Researcher: A tryptophan on this nanobody rests against a valine of its target, a putative superoxide reductase, at a site rich in glutamate and lysine.

The target sequence is MKLSDFIKTEDFKKEKHVPVIEAPEKVKKDEKVQIVVTVGKEIPHPNTTEHHIRWIKVFFQPDGDPYVYEVGRYEFNAHGESVQGPNIGAVYTEPTVTTVVKLNRSGTIIALSYCNIHGLWESSQKITVEE

The starting nanobody is EVQLLESGGGEVQPGGSLRLSCAASGFTVNVFAMSWYRQAPGKQREWVSTIAWDGDTDYAESVKGRFTISRDNAKNTLYLQMSSLRAEDTAVYYCAKAKGGSVQDAGNEEEGAYWGQGTLVTVKP

Modelled complex:
Amino acid sequence: MKLSDFIKTEDFKKEKHVPVIEAPEKVKKDEKVQIVVTVGKEIPHPNTTEHHIRWIKVFFQPDGDPYVYEVGRYEFNAHGESVQGPNIGAVYTEPTVTTVVKLNRSGTIIALSYCNIHGLWESSQKITVEE
Amino acid sequence: EVQLLESGGGEVQPGGSLRLSCAASGFTVNVFAMSWYRQAPGKQREWVSTIAWDGDTDYAESVKGRFTISRDNAKNTLYLQMSSLRAEDTAVYYCAKAKGGSVQDAGNEEEGAYWGQGTLVTVKP
């Protein structure tokens, strides 16, 4: 048994836990590219002290490279906690990542998210880098 | 699902002003280049202006100094502020989402780009 056996994926229009990647489909080599990753984009995910998205990690797998490279990690740390009880605190961290990269070859953007109740979910999106 | 809904068109006198809006849904406007195009009766669609993911702008020579493209990321909405309008500005104006994020995608219609339904601007003779 490997961790990869428990990482789930699905159509984001049917499953709220799937991280949704937004990035340009084609970019020029070495230009700045904004990547946005959201959990709960079509179907909202709960954001409560008891049930939330804890983090998203973003990776890039260059075409022909046997490895992935970590683009970034984002932890969503506040979910309405307070000394007076759950779900009445001042801060709720929304499960959205915004990051900017430069890419020098085509490849695959890969996102991995963690729900504290429903585990690990993944998605991917190809991106073409032109000269 | 990607949707683009233009509004704000109408009739205006020469020298007048209009502001067009394009409400976007199904995607985040500042990830992609967003553009305005226009099509006059009997003519091919022409590029008007583009705003890139990072806010860089570019304009067709025919509208420079008269039109300003902008967006409101919180409302996920694109705008075109038009001033000093002329008869040759009469057209159906279209909002478009590019596949790319930069102004260098401007002026090129891409296969699979998303378009709105358009809003008519009429500048009276």

What kind of evidence do we have?

Modeller: Every structure and outcome here is computed, and none comes from a binding measurement. Numbering runs sequentially along each chain, without an antibody scheme. Each step makes replacements in the best nanobody so far, the parent sequence.

Researcher: Take Phe27Lys with Trp53Glu. In CDR1, Phe27 grazes target Glu22 and Lys41. In CDR2, Trp53 lies against target Lys32, Gln34 and Val100 and hydrogen-bonds to the Lys32 backbone. What happens?

Modeller: The variant ranks far lower, with no reliable placement on the target. Glutamate probably cannot replace the broad indole surface, though either replacement could contribute.

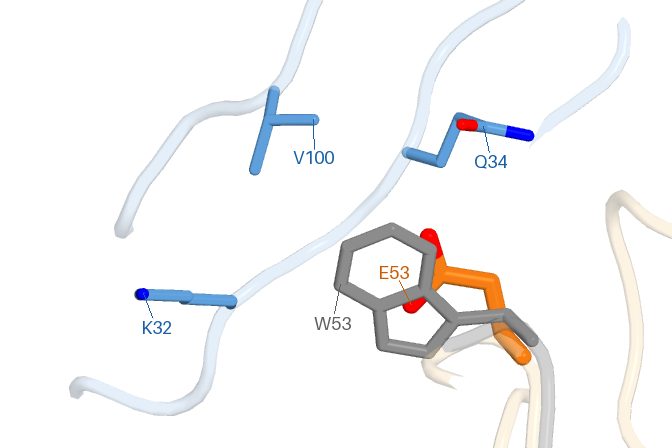
Trp53Glu is overlaid on the parent pose, with the old side chain gray, the new one orange, and target Lys32, Gln34 and Val100 blue. These views use one predicted model apiece and draw its polar contacts as dashes; only those that persist from model to model count as bonds in the text.

Researcher: What about Val31Ser with Gln104Ser? Val31 in CDR1 nestles against target Glu22, Ala23 and Val36, while Gln104 in CDR3 skims target Lys28 and Glu31.

Modeller: That is a large predicted loss, and the pose is uncertain. Losing valine's nonpolar packing seems the likelier cause.

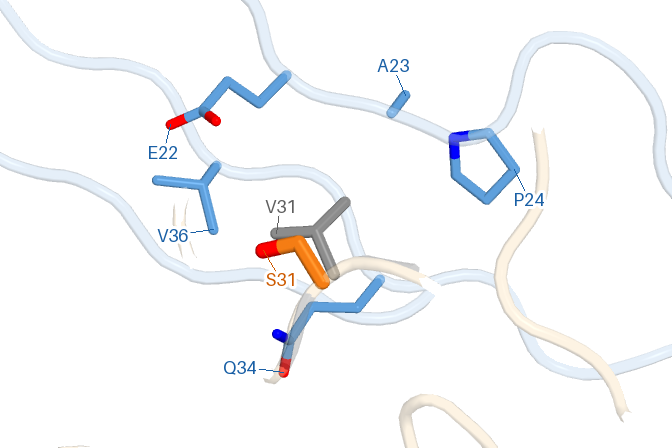
Val31Ser is overlaid on the parent pose near target Glu22, Ala23 and Val36.

Researcher: And Gly101Ser with Ala113Arg, in CDR3? Gly101 hardly reaches target Pro24, and Ala113 has no lasting contact.

Modeller: The pair ranks higher and becomes the parent sequence. Ser101 rests against Pro24, and binder Lys99 gains a salt bridge to target Glu25. Arg113 has no consistent partner here, though its charge may suit the acidic surface. Neither replacement can take sole credit.

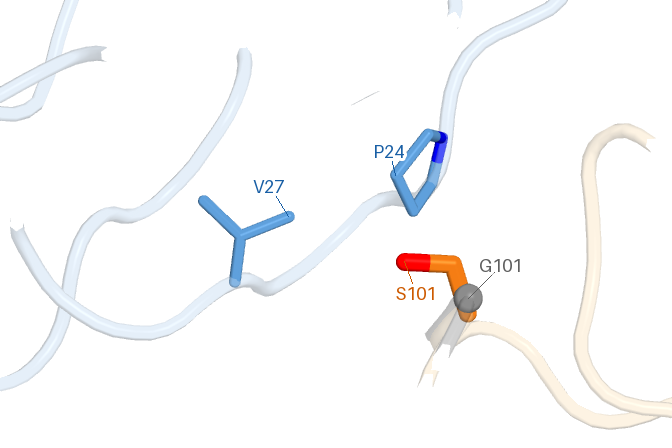
Gly101Ser is shown with target Pro24 and Val27.

Researcher: How about Phe27Arg with Asn30Tyr? Phe27 brushes target Glu22 and Lys41, and the Asn30 backbone hydrogen-bonds to target Gln34.

Modeller: This is predicted to bind worse. Without a trustworthy pose, the contacts cannot say why.

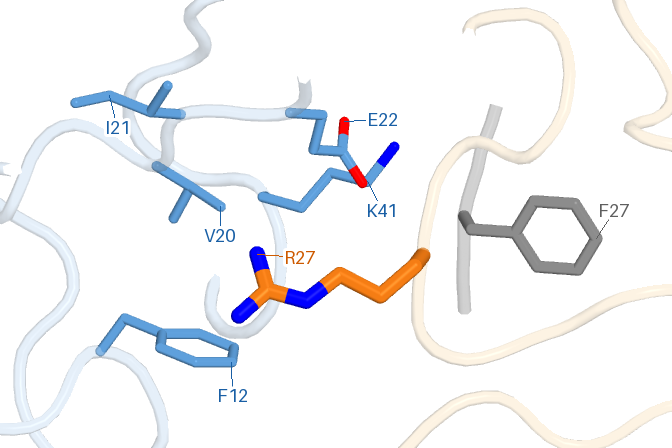
Phe27Arg is shown with target Phe12, Glu22 and Lys41.

Researcher: Consider Lys99His with Ser101Trp. Lys99 meets target Glu25 through a backbone hydrogen bond, packing and the salt bridge, while Ser101 touches target Pro24.

Modeller: It scores far below the parent sequence and has no dependable pose. Tryptophan may be too bulky beside Pro24, but histidine's effect is not separated.

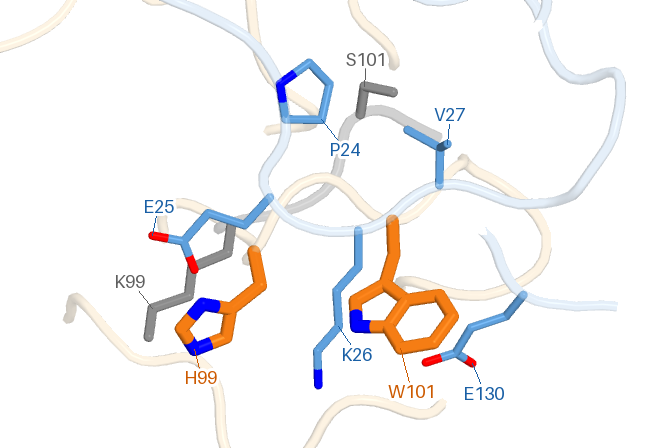
Lys99His and Ser101Trp appear with target Pro24, Glu25 and Lys26.

Researcher: What does Gly100Arg do alone? This CDR3 glycine only grazes target Pro24 and Lys26.

Modeller: It brings a predicted gain and is carried forward. Arg100 lies along Lys26 and forms a salt bridge with target Glu130. These contacts apparently outweigh having two positive charges close together.

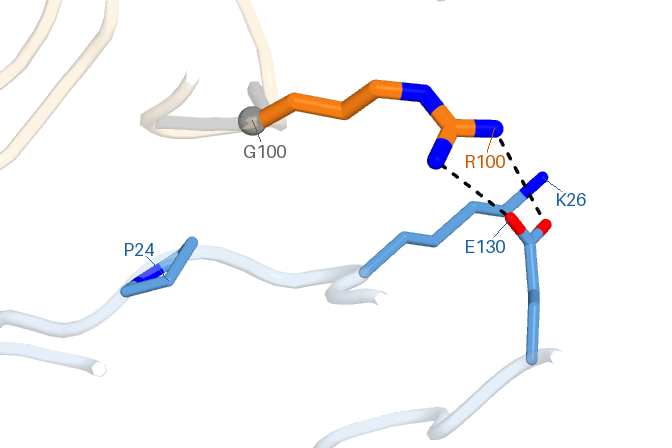
Gly100Arg appears with target Pro24, Lys26 and Glu130.

Researcher: Suppose Phe32Trp comes with Arg100Gly. Phe32 in CDR1 covers target Ala23 and Pro24, and Arg100 has the contacts just described.

Modeller: The predicted effect is strongly negative, leaving no credible pose. An earlier parent sequence docks with Gly100, so I suspect the larger ring fits poorly at position 32, compounding the loss of arginine.

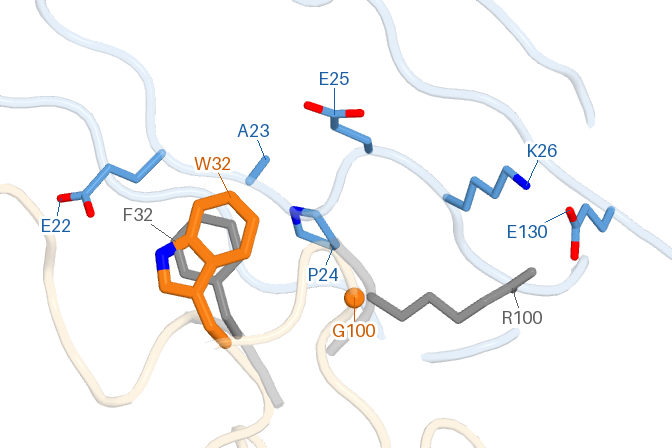
Phe32Trp and Arg100Gly appear with target Ala23, Pro24, Lys26 and Glu130.

Researcher: And Thr28His with Trp53Glu? Thr28 in CDR1 hydrogen-bonds to target Glu22 and Lys41, and Trp53 covers target Lys32, Gln34 and Val100.

Modeller: This ranks far lower, with its placement unresolved. Losing the indole could explain that, so it says little about histidine.

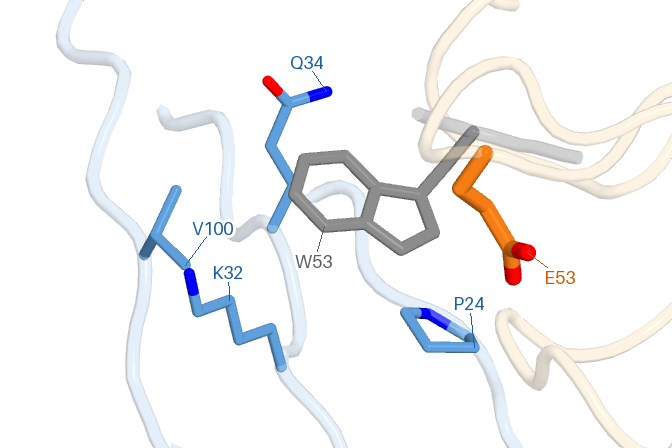
Trp53Glu is overlaid on the parent pose beside target Lys32, Gln34 and Val100.

Researcher: Glu111 in CDR3 forms a salt bridge with target Lys26. How does Glu111His fare?

Modeller: It scores about level, and the parent sequence stays. Histidine makes no persistent contact, suggesting that the bridge is dispensable here.

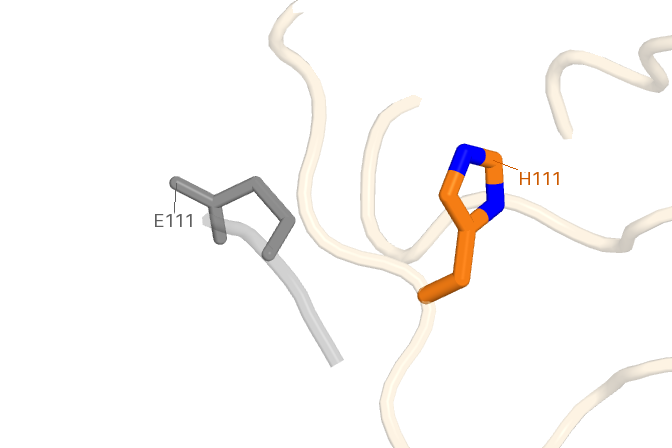
Glu111His is shown with the old binder laid onto the new pose and no target residue close enough to draw.

Researcher: What of Lys99Val, given lysine's backbone bond, packing and salt bridge with target Glu25?

Modeller: The ranking hardly moves, so lysine stays. Valine keeps the backbone bond and sits against target Glu25 and Lys26. The backbone pairing probably matters more than the charge.

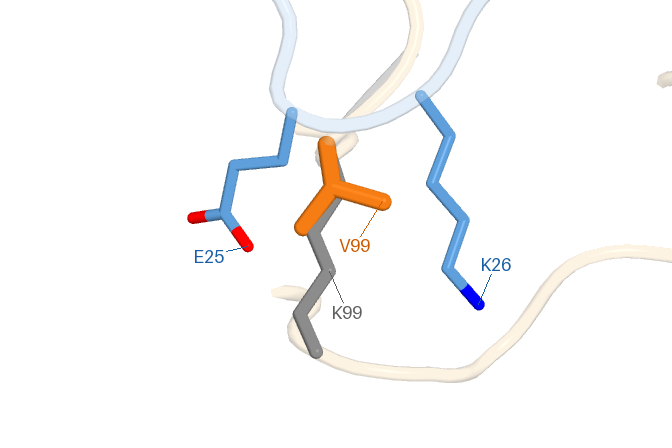
Lys99Val is shown with target Glu25 and Lys26.

Researcher: Now take Ala98Ser with Gly112Ile. Neither old CDR3 residue touches the target consistently.

Modeller: This is predicted to bind better and becomes the parent sequence. The new residues also lack stable target contacts, but binder Lys99 gains a backbone hydrogen bond with target Lys26, while their like charges draw close. The pair may act indirectly by shaping the loop.

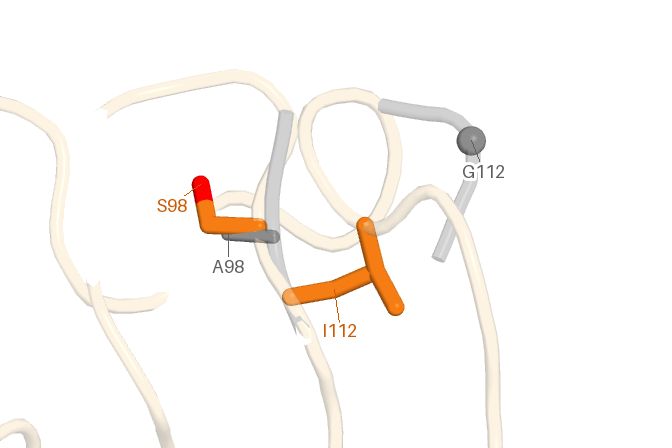
Ala98Ser and Gly112Ile are shown with no target residue close enough to draw.

Researcher: And Arg100Thr, where arginine lies along target Lys26 and pairs with target Glu130?

Modeller: There is little predicted change, and arginine is retained. Threonine still leans on Lys26, but the salt bridge goes, as does binder Lys99's backbone bond to Lys26. Less crowding of positive charge may compensate. Packing could be the advantage both residues have over glycine.

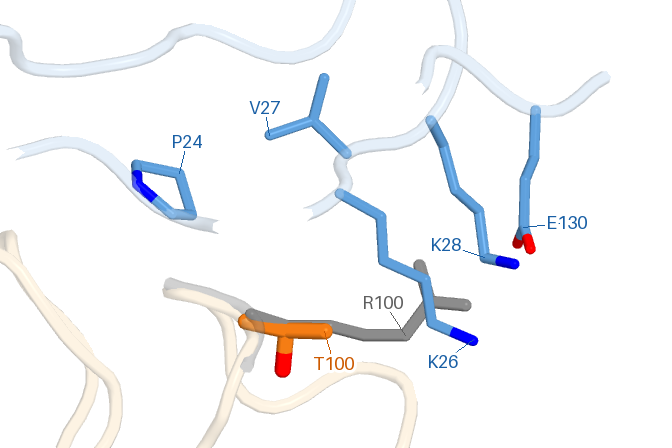
Arg100Thr appears with target Pro24, Lys26 and Glu130.

Researcher: How about Glu111Tyr? The glutamate still pairs with target Lys26.

Modeller: It scores below the parent sequence. Tyrosine presses against Lys26, whose charge is no longer near binder Lys99 and Arg100. Since histidine gives up the bridge without penalty in an earlier parent sequence, tyrosine's bulk or the altered loop may be responsible.

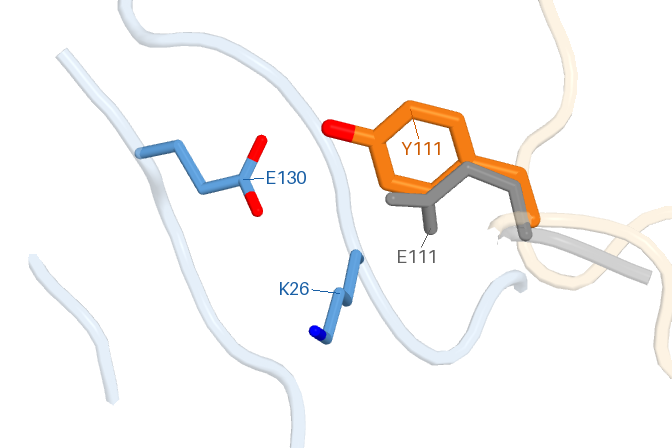
Glu111Tyr appears with target Lys26 and Glu130.

Researcher: What follows from Ser101Gly with Val103Thr? Ser101 rests on target Pro24, and Val103, also in CDR3, has no regular partner.

Modeller: The variant ranks about the same and is not kept. Glycine scarcely reaches Pro24, and threonine finds no steady partner. Serine's packing therefore looks inessential in this background.

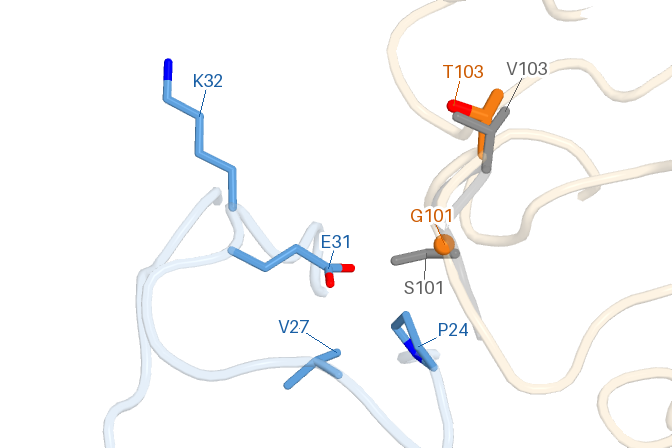
Ser101Gly and Val103Thr appear with target Pro24, Val27 and Glu31.

Researcher: Consider Val31Phe with Lys99Asn. Val31 fits against target Glu22, Ala23 and Val36, and Lys99 pairs its backbone with target Glu25 and Lys26.

Modeller: The predicted loss is large. Phe31 misses Ala23, and Asn99 holds Glu25 but not Lys26. Elsewhere, binder Asn30 loses target Gln34, binder Phe32 shifts from target Pro24 toward Glu22, and binder Trp53 leaves target Val100. An oversized residue at 31 plausibly displaces its neighbours, though asparagine may contribute.

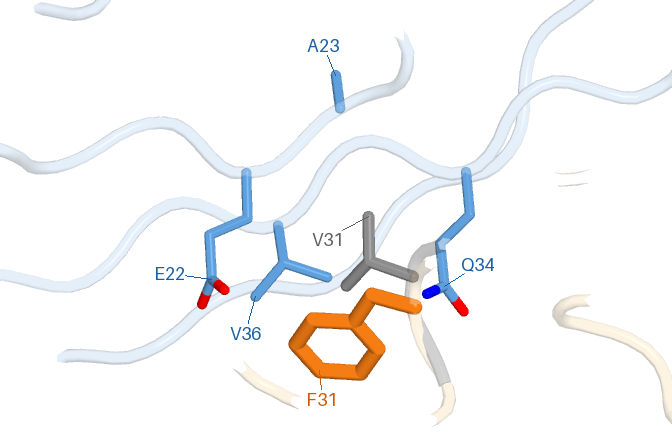
Val31Phe is shown with target Glu22, Ala23, Gln34 and Val36.

Researcher: And Phe27Gly with Trp53Gln? Phe27 skims target Glu22, while Trp53 spans target Lys32, Gln34 and Val100.

Modeller: That is predicted to bind far worse, with no convincing pose. Even a neutral polar residue may be a poor substitute for the ring, although glycine could also loosen CDR1.

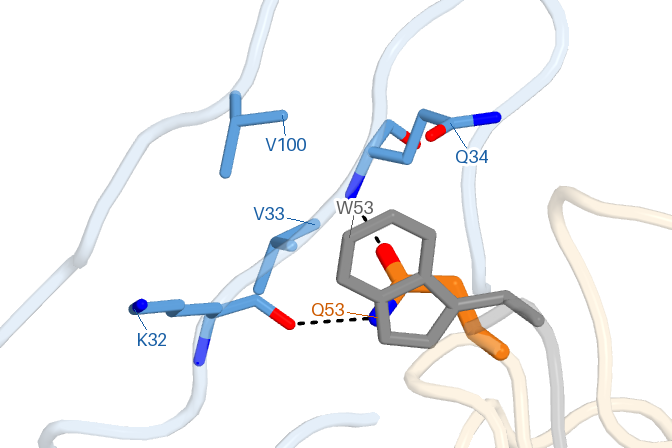
Trp53Gln is shown with target Lys32, Gln34 and Val100.

Researcher: What about Val31Asn with Ser101Val? Val31 contacts target Glu22, Ala23 and Val36, and Ser101 meets target Pro24.

Modeller: It ranks far lower and cannot be placed reliably. Asparagine is probably too polar for valine's niche, but this step does not isolate it.

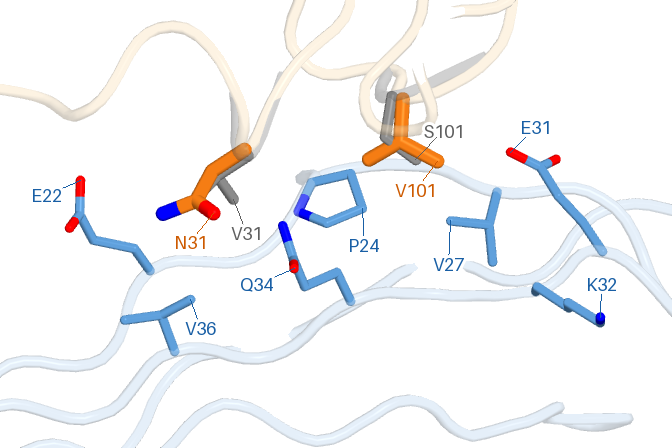
Val31Asn and Ser101Val are overlaid on the parent pose near target Glu22, Pro24 and Val36.

Researcher: How does Trp53Asp fare alone, replacing the ring over target Lys32, Gln34 and Val100?

Modeller: It scores far below the parent sequence, with no settled pose. Here the loss belongs to position 53. A short carboxylate presumably cannot cover the valine and the lysine's hydrocarbon stem, despite the positive charge nearby.

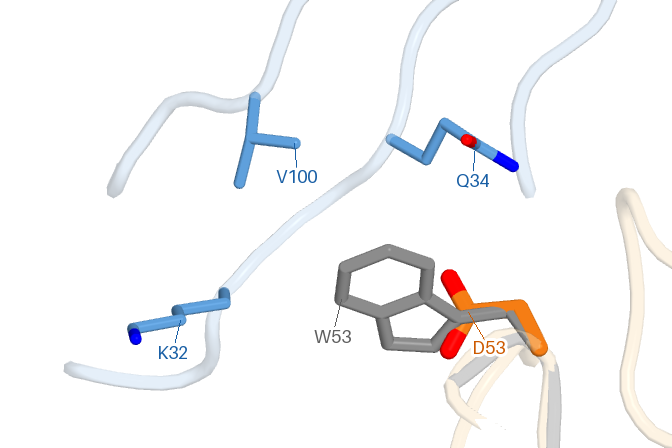
Trp53Asp is overlaid on the parent pose beside target Lys32, Gln34 and Val100.

Researcher: Which design ranks highest overall?

Modeller: The one carrying Ala98Ser, Gly100Arg, Gly101Ser, Gly112Ile and Ala113Arg. It ranks far above the start, and its modelled interface is confident.

Its sequence is EVQLLESGGGEVQPGGSLRLSCAASGFTVNVFAMSWYRQAPGKQREWVSTIAWDGDTDYAESVKGRFTISRDNAKNTLYLQMSSLRAEDTAVYYCAKSKRSSVQDAGNEEEIRYWGQGTLVTVKP

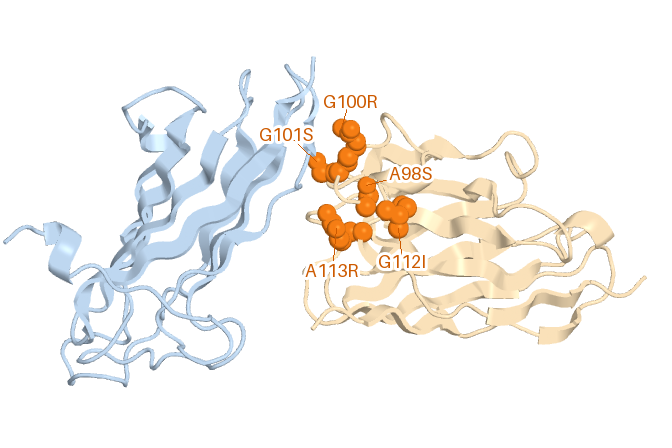
The whole complex shows the target in pale blue and the binder in pale orange, with side chains that differ from the start as orange spheres.

Researcher: So what does this target want from a binder?

Modeller: The predictions favor tryptophan at binder position 53, over target Lys32, Gln34 and Val100. On evidence from paired replacements, they also favor a compact nonpolar valine at 31, against target Ala23 and Val36, and phenylalanine at 32, over target Pro24. Binder Thr28 and Asn30 add hydrogen bonds alongside.

In CDR3, they favor backbone pairing from position 99 to target Glu25, a side chain at 100 that reaches target Lys26, and Ser98 together with Ile112, perhaps for loop shape. Binder Arg113 pairs with target Glu25 in the best design, but the salt bridges from 99, 100 and 111 each appear replaceable in some setting. The changes to avoid are acidic residues at 53 and tyrosine at 111, and probably glutamine at 53, polar or bulky residues at 31, and tryptophan at 32 or 101.